Mutating a minibinder against a DUF1499 domain-containing protein

The surface the binder covers is made mostly of loops and the strands beside them, with aromatic side chains and stretches of backbone on offer. It belongs to a DUF1499 domain-containing protein from an unclassified Endozoicomonas. Nothing here is measured by experiment: structures and effects on binding alike are computational predictions.

Target sequence, possibly one domain of the protein: MSCPDTPNCVSSQATGDQYIAPLVAPESTSKSNTPEIKQTLIDILSRWPRTEVTSNKNNIITAVISSRWMGFKDDLVLVVNNDESVDVRSSSRTGHYDFGVNRERVEELRGDLTR

Starting binder, 65 residues: QFFNDISDARRAYRLRKFVEMVTKALPKALENVERAARNGDDIDEEELLQDIEYFLRQALYYLFP

In silico complex, binder last:
Amino acid sequence: MSCPDTPNCVSSQATGDQYIAPLVAPESTSKSNTPEIKQTLIDILSRWPRTEVTSNKNNIITAVISSRWMGFKDDLVLVVNNDESVDVRSSSRTGHYDFGVNRERVEELRGDLTR
Amino acid sequence: QFFNDISDARRAYRLRKFVEMVTKALPKALENVERAARNGDDIDEEELLQDIEYFLRQALYYLFP
């Protein structure tokens, strides 16, 4: 799950400026059963504006985020690993430089995952 | 002349990408605005401005990286 050579992509499997840390399952300090991290991620993405989960087969979740007016689309790919870490890629379909939008999206997801 | 040919090719590539982005994005924006008007949808002016600003920053980045 790599990025093209354009600065509008971040990936947990990229190097350098395109690198972003994988997501990590939140630590549970309670005895309550929490849903699987995969279902938690789908629930979070379902609440995001203009975001459609396009596939959730096996351990892989894909989603498309759209702008309201200009027709921009970004792709998000999440791979839930056996150790419950989540490899991630967020990338724009158009343009060259995303001004940090894809990195901000992943960090927002990381924050939502821990709430 | 060889060096000039390379510089011209890079400029032509950037101009092509700019034109491609504009020709794809502007018709879509017009279509969405016209649909909103026909449907009587409220147009959030702040959201529209933000989309336009992001588009302009993206397009101009090809010309002035």
């Amino acid at each position: 799950m790599s990025c093209p050579d354009t600065p509008n992509c971040v990936s947990s499997q990229a190097t350098g400026d395109q690198y972003i840390a994988p997501l990590v399952a939140p630590e549970s300090t309670s005895k309550s059963n929490t849903p699987e991290i995969k279902q938690t991620l789908i629930d979070i993405l379902s609440r995001w504006p203009r975001t459609e989960v396009t596939s959730n087969k096996n351990n892989i979740i894909t989603a498309v985020i759209s702008s309201r007016w200009m027709g921009f689309k970004d792709d998000l790919v999440l791979v839930v690993n056996n150790d419950e870490s989540v490899d991630v890629r967020s990338s724009s379909r158009t343009g060259h430089y995303d001004f940090g939008v894809n990195r901000e999206r992943v960090e927002e997801l990381r924050g939502d995952l821990t709430r | 002349q060889f060096f000039n040919d390379i510089s011209d090719a890079r400029r032509a590539y950037r101009l092509r990408k700019f034109v491609e982005m504009v020709t794809k994005a502007l018709p879509k924006a017009l279509e969405n605005v016209e649909r909103a008007a026909r449907n009587g949808d409220d147009i959030d002016e702040e959201e529209l401005l933000q989309d336009i600003e992001y588009f302009l920053r993206q397009a101009l980045y090809y010309l002035f990286p």

One part of the site runs from the target's Ser67 to Phe72, and another from Ser92 to Phe99. The binder meets them with two helices joined by a loop. Apart from the target's Arg50, every residue named below with a number up to 65 is the binder's, and all higher numbers are the target's. Each variant is made from, and compared with, the best design so far, called the parent sequence.

1. Is the variant with leucine in place of Ala29 a weaker or stronger partner for the target? Much stronger, the prediction says. From the first helix, alanine reaches only the target's Met70, whereas leucine lies against Trp69 as well. The larger nonpolar side chain probably fills space beside these greasy residues. The binder's Lys28 also meets Gly71, while Asp51 loses its hydrogen bond to the Met70 backbone. Leu29 is carried forward.

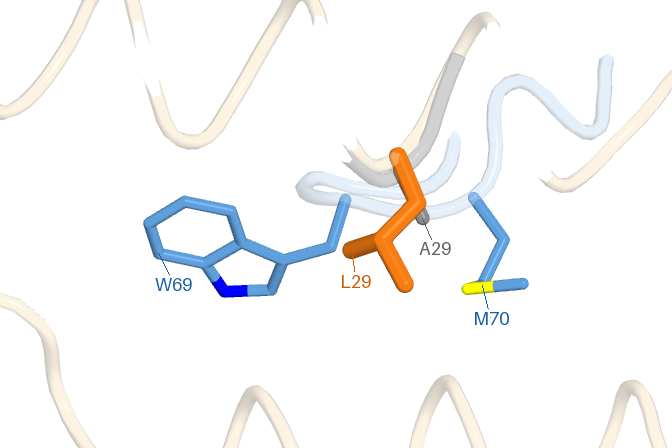
Leucine in place of Ala29 beside the target's Trp69 and Met70, with the old side chain gray, the new one orange and target residues blue. Dashes in these pictures mark polar contacts in a single prediction; only those that persist from model to model count as bonds in the text.

2. Does the variant with asparagine in place of Leu29 and lysine in place of Leu48 bind less or more avidly than the parent sequence? Far less avidly, by prediction. Asn29 keeps touching the target's Met70 and makes a backbone-to-backbone hydrogen bond with Trp69, but no longer packs against that tryptophan. Lys48, on the second helix, still does. Both mutations bring polar groups to a nonpolar patch, a plausible cost that cannot be divided between them.

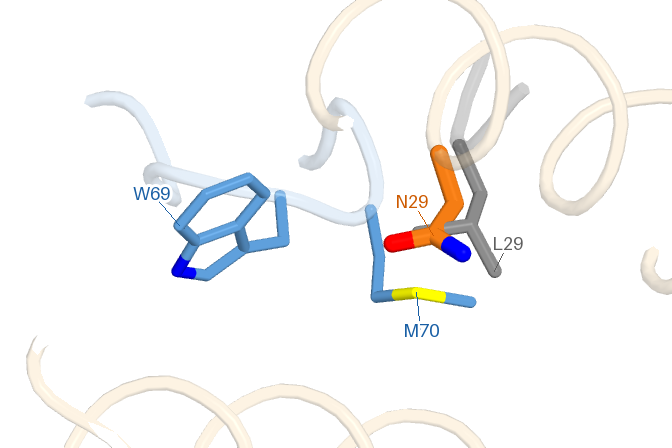
Asparagine in place of Leu29, with the target's Trp69 and Met70.

3. True or false: histidine in place of Tyr61 would cost the binder some of its binding. True, and the predicted loss is large. Near the end of the second helix, tyrosine rests against the target's His96, Tyr97 and Phe99. Histidine keeps His96 and Tyr97 but misses Phe99, which the binder's Tyr54 picks up. A smaller, more polar ring may suit this aromatic cluster less well.

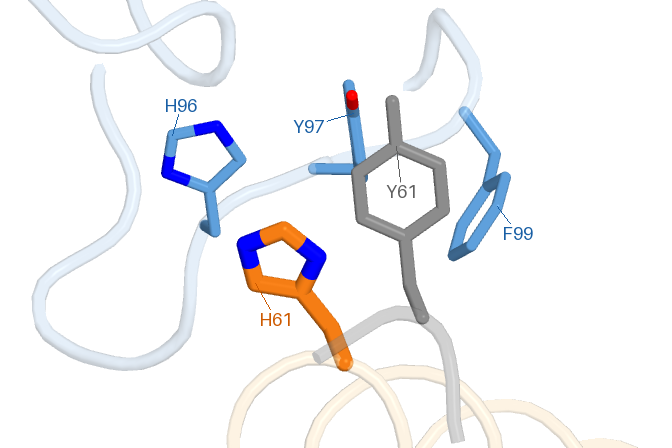
Histidine in place of Tyr61, with the target's His96, Tyr97 and Phe99.

4. How does asparagine in place of Gln58 alter the way the binder recognises the target? Predicted recognition improves. In the parent sequence, this second-helix glutamine only grazes the target's loop from Thr94 to Phe99. Asparagine, one carbon shorter, sits against Gly95 and hydrogen bonds to the backbone of His96 and Tyr97, so its amide seems to lie at a better distance. The binder's Ala25 also settles against Met70 and Phe72, and Met21 shifts from Gly95 to Thr94. Asn58 joins Leu29 in the parent sequence.

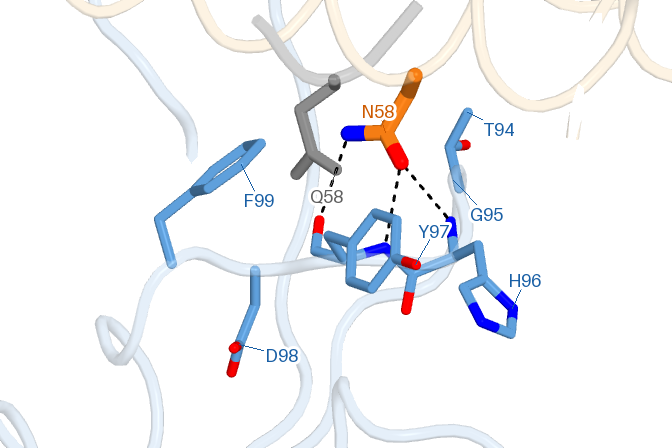
Asparagine in place of Gln58, with the target's loop from Thr94 to Phe99.

5. Does leucine in place of Ile52 undermine what the parent sequence already does well? No, it keeps pace in the predictions. Isoleucine at this second-helix position hardly reaches the target's Met70, while leucine packs against it. The extra nonpolar contact brings no clear benefit, and Ile52 stays.

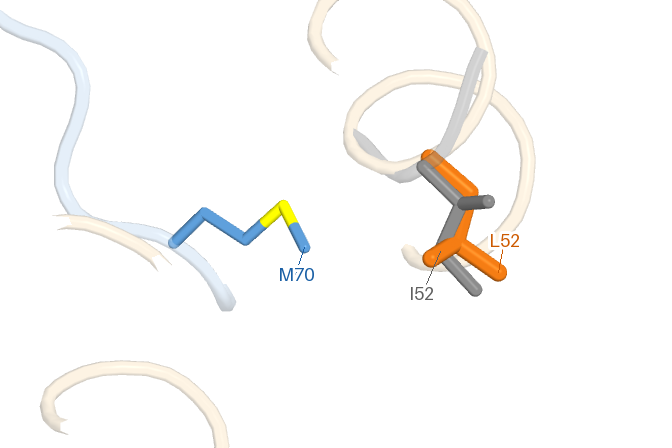
Leucine in place of Ile52, with the target's Met70.

6. Is the variant with leucine in place of Asp51 a weaker or stronger partner? Far weaker, it appears from the modelling. From the second helix, aspartate hydrogen bonds to the target's Ser67 and to the backbone of Trp69 and Met70. Leucine's side chain cannot make such bonds, which probably leaves those polar groups without a partner. The variant has no reliably predicted position on the target, so its contacts cannot be described.

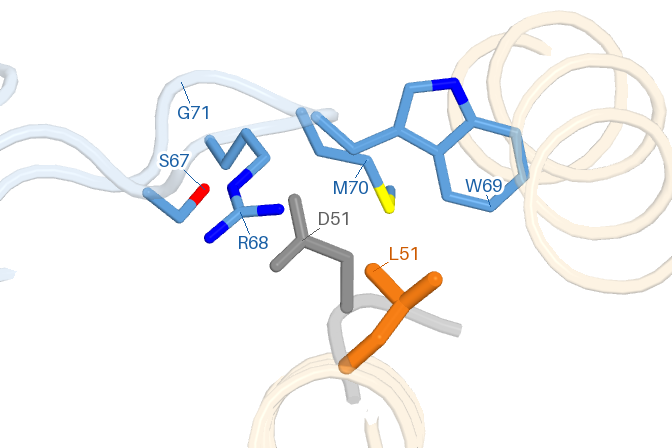
Leucine in place of Asp51, with the target's Ser67 to Gly71.

7. Does the variant with isoleucine in place of Leu48 bind less or more avidly than the parent sequence? The prediction is far less avidly. Both side chains lie against the target's Trp69, so the local contacts do not explain the drop. Isoleucine branches closer to the backbone and may seat the helices differently: the binder's Glu47 gains a hydrogen bond to Trp69, while Met21 leaves Phe72 and Thr94, and Ala25 leaves Met70.

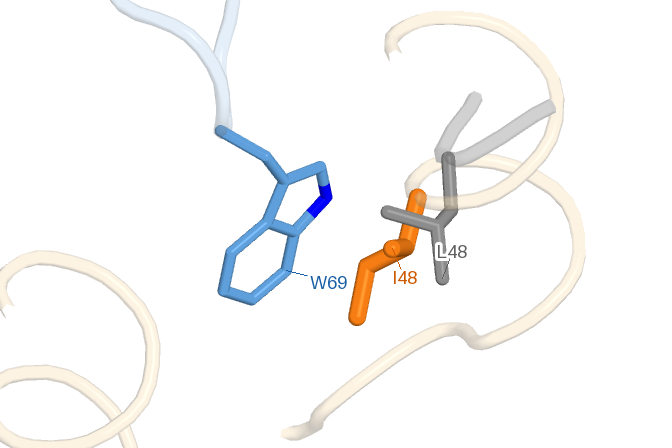
Isoleucine in place of Leu48, with the target's Trp69.

8. True or false: with Asn58 now present, histidine in place of Tyr61 would cost the binder some of its binding. True, much of the predicted binding is lost again. This time tyrosine and histidine touch the same target residues, His96 and Tyr97, so losing Phe99 cannot be the whole story in variant 3. The size and polarity of the ring may matter more. The binder's Met21 and Ala25 also lose packing.

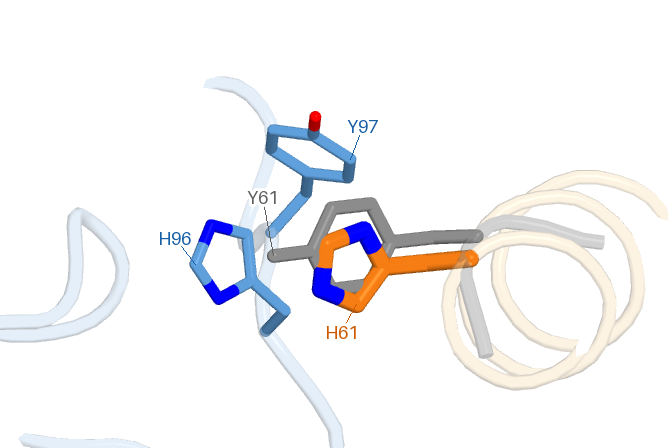
Histidine in place of Tyr61, with the target's His96 and Tyr97.

9. How do asparagine in place of Asp51 and glycine in place of Tyr54 alter recognition of the target? Modelled recognition worsens. Asn51 keeps the hydrogen bond to the target's Trp69 backbone but drops those to Ser67 and Met70. One helical turn along, Tyr54 packs against Phe72 and Phe99 and bonds to the Thr94 backbone, whereas glycine scarcely brushes Phe99. Either mutation could account for the decline.

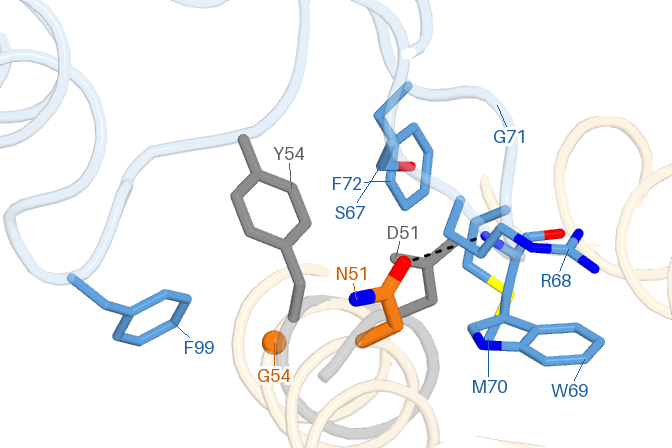
Asparagine in place of Asp51 and glycine in place of Tyr54, with the target's Ser67 to Phe72 and Phe99.

10. Do proline in place of Ala36 and methionine in place of Asn58 undermine what the parent sequence does well? Yes, they lower predicted binding. Proline touches the target's Trp69 as alanine does, though it may strain the first helix. Methionine trades the hydrogen bonds to the His96 and Tyr97 backbone for nonpolar contact with Phe72 and Phe99. That may be a poor trade, but the proline could equally be responsible.

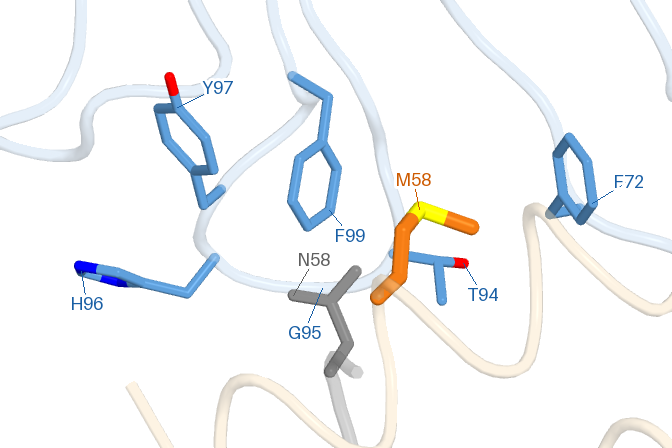
Methionine in place of Asn58, with the target's Phe72, Thr94 to Tyr97, and Phe99.

11. Is the variant with glutamate in place of Met21 a weaker or stronger partner? It is predicted to be much weaker. Methionine reaches from the first helix to the target's Phe72 and Thr94, while glutamate finds no lasting contact. The nearby Ala25 also comes away from Met70 and Phe72. A charged group probably prefers water to the side of a phenylalanine ring.

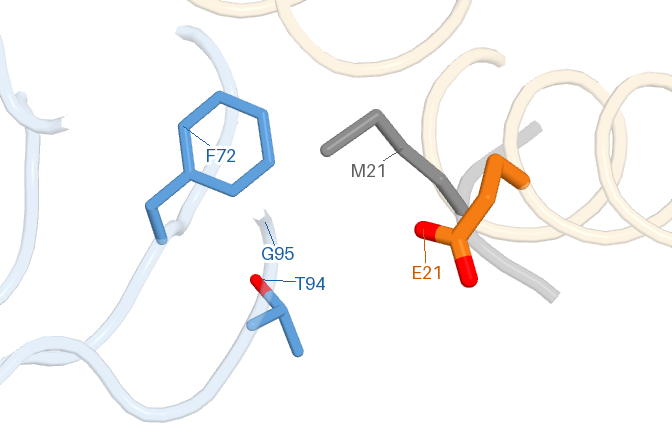
Glutamate in place of Met21, with the target's Phe72, Thr94 and Gly95.

12. Does the variant with tyrosine in place of Asp41 bind less or more avidly than the parent sequence? Much less avidly, as computed. This position lies in the binder's loop, and either residue only skims the target's Arg68, so the contacts do not explain the result. Removing a negative charge near the arginine may matter, as might a change in the loop's shape.

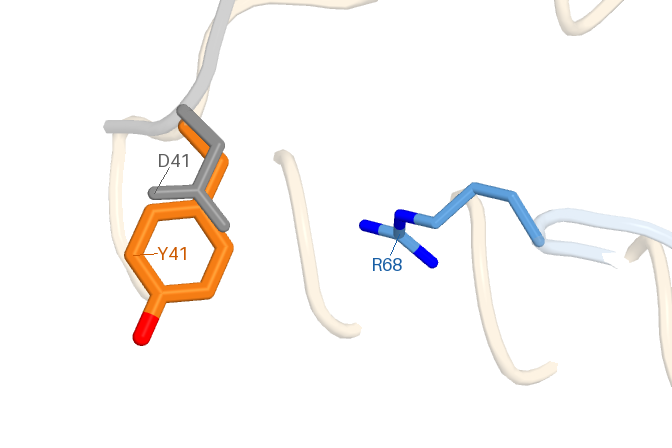
Tyrosine in place of Asp41, with the target's Arg68.

13. True or false: glutamine in place of Tyr54 would cost the binder some of its binding. True, predicted binding falls sharply. Glutamine still touches the target's Phe72 and Phe99 but loses the hydrogen bond to the Thr94 backbone, and the binder's Met21 and Ala25 lose packing too. An aromatic ring probably fits these phenylalanines better. Yet variant 9 suffers less with glycine here, alongside another mutation, so the missing ring may not explain the size of the loss.

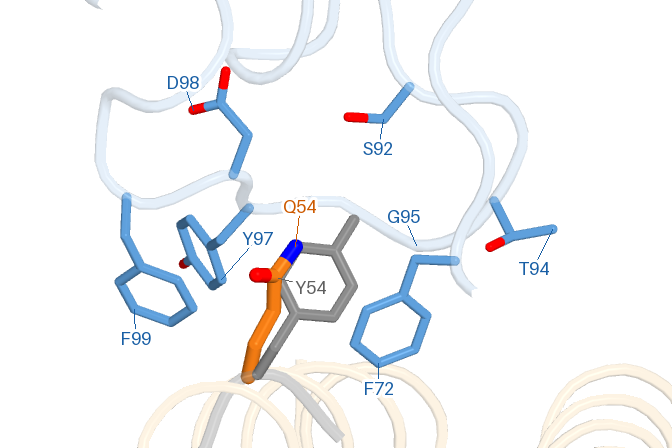
Glutamine in place of Tyr54, with target residues including Phe72, Thr94 and Phe99.

14. How does tyrosine in place of Asp51 alter the way the binder recognises the target? Recognition becomes much worse in the model. The ring lies against the target's Arg68 and Trp69, but the hydrogen bonds to Ser67 and the loop backbone vanish, as does the salt bridge from the binder's Glu47 to Arg50. As with leucine, bulk seems no substitute for a carboxylate here.

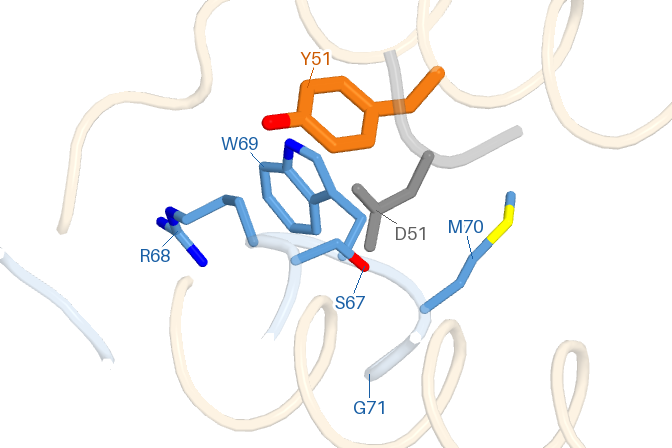
Tyrosine in place of Asp51, with the target's Ser67 to Gly71.

15. Do asparagine in place of Leu26 and tryptophan in place of Ala36 undermine what the parent sequence does well? Yes, binding is expected to weaken. Both sit on the first helix. Position 26 stays at the fringe of the target's Met70, and position 36 stays against Trp69. These unchanged contacts give no explanation, and neither mutation can be singled out.

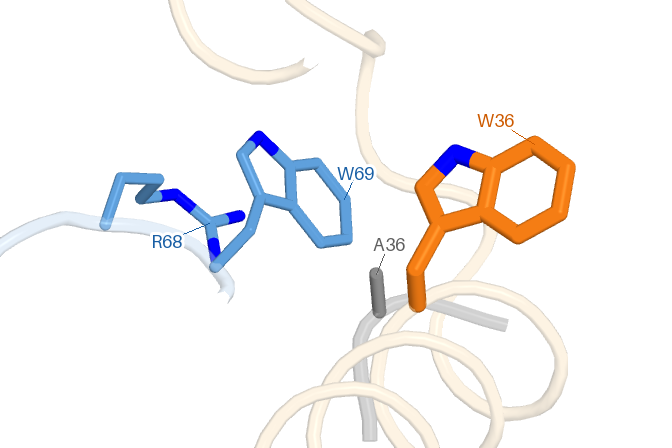
Tryptophan in place of Ala36, with the target's Arg68 and Trp69.

16. Is the variant with glutamine in place of Arg57 a weaker or stronger partner? Apparently neither, going by the prediction. Both side chains extend from the second helix to lie against the target's Phe99, which suggests that the positive charge adds little. The parent sequence keeps Arg57.

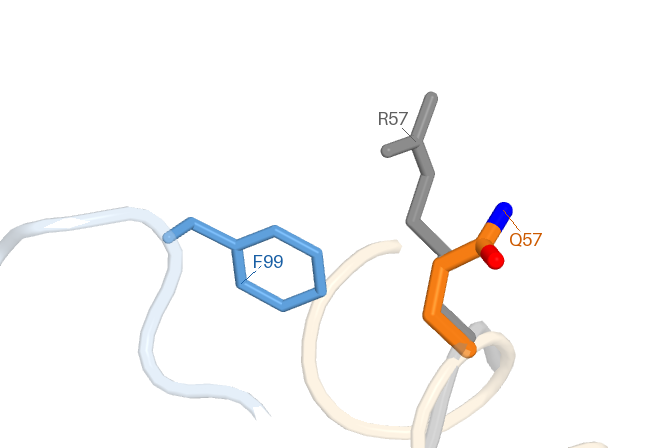
Glutamine in place of Arg57, with the target's Phe99.

17. Does the variant with arginine in place of Tyr61 bind less or more avidly than the parent sequence? Far less avidly, the modelling indicates. Arginine keeps contact with the target's Tyr97 but loses His96, and the binder's Met21 and Ala25 again give up packing. Together with the histidine variants, this suggests that tyrosine's broad, uncharged ring suits the loop.

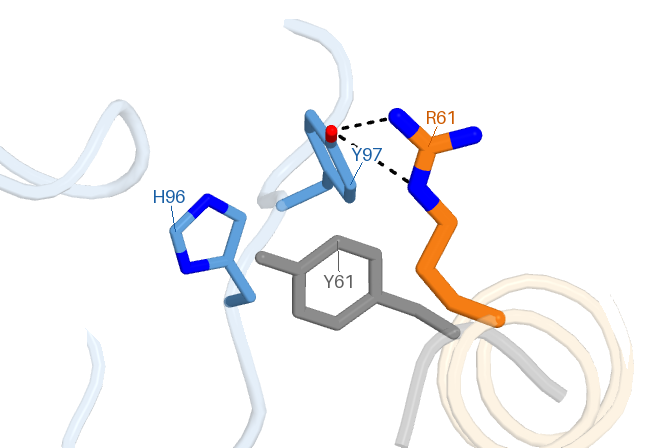
Arginine in place of Tyr61, with the target's His96 and Tyr97.

18. True or false: phenylalanine in place of Met21 and glutamate in place of Asp51 would cost the binder some of its binding. False; it gains predicted binding. Phe21 keeps the contacts with the target's Phe72 and Thr94, now through an aromatic ring. Glu51 retains aspartate's hydrogen bonds and adds one to the Arg68 backbone, while its packing shifts from Met70 to Ser67. The binder's Tyr54 gains contact with Asp98 but loses its bond to Thr94. Each mutation preserves its position's chemistry in a larger side chain, and neither can take the credit alone. Both are kept.

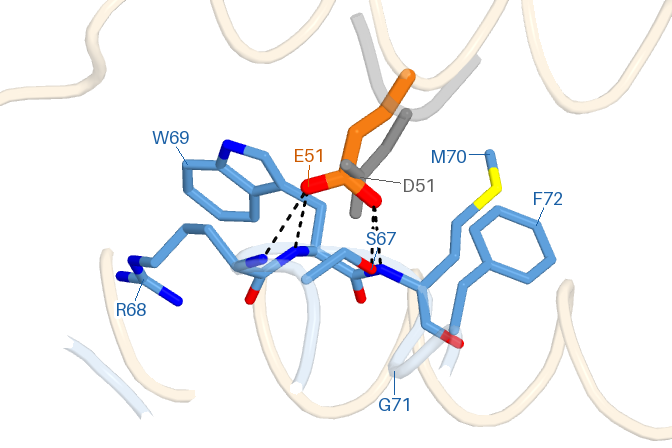
Glutamate in place of Asp51, with the target's Ser67 to Phe72.

The best design overall is variant 18, which differs from the start by Phe21, Leu29, Glu51 and Asn58. It is predicted to bind far better than the starting binder, and its interface is modelled with confidence.

Final binder: QFFNDISDARRAYRLRKFVEFVTKALPKLLENVERAARNGDDIDEEELLQEIEYFLRNALYYLFP

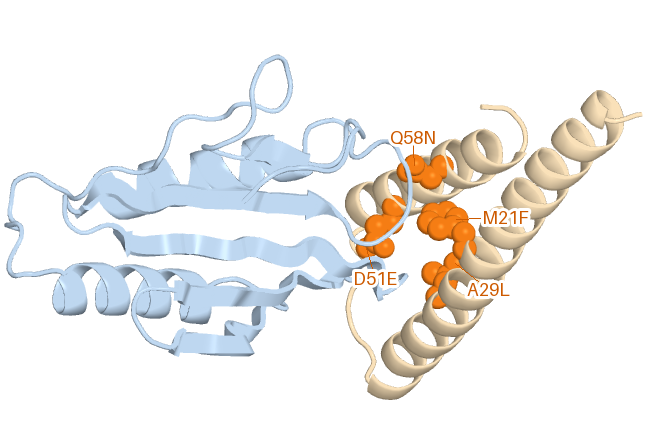
The whole final complex, with the target pale blue, the binder pale orange and the side chains that differ from the start as orange spheres.

What does this target want from a binder? The predictions favor nonpolar cover for its Trp69, Met70 and Phe72, with leucine at binder positions 29 and 48 and methionine or phenylalanine at 21. They favor short-range polar partners for its loop backbone: a carboxylate at 51 for the stretch from Ser67 to Met70, and asparagine at 58 for His96 and Tyr97. Tyrosine is preferred at 54, against the target's Phe72 and Phe99, and at 61, against His96 and Tyr97. Asp41 is worth keeping, and in the final model it forms a salt bridge with the target's Arg68. Positions 52 and 57 tolerate the mild changes tried.

The predictions argue against a negative charge at 21, leucine or tyrosine at 51, tyrosine at 41, glutamine at 54, and histidine or arginine at 61. Even isoleucine at 48 fares badly, so a similar side chain touching the same target residue is no guarantee of similar predicted binding.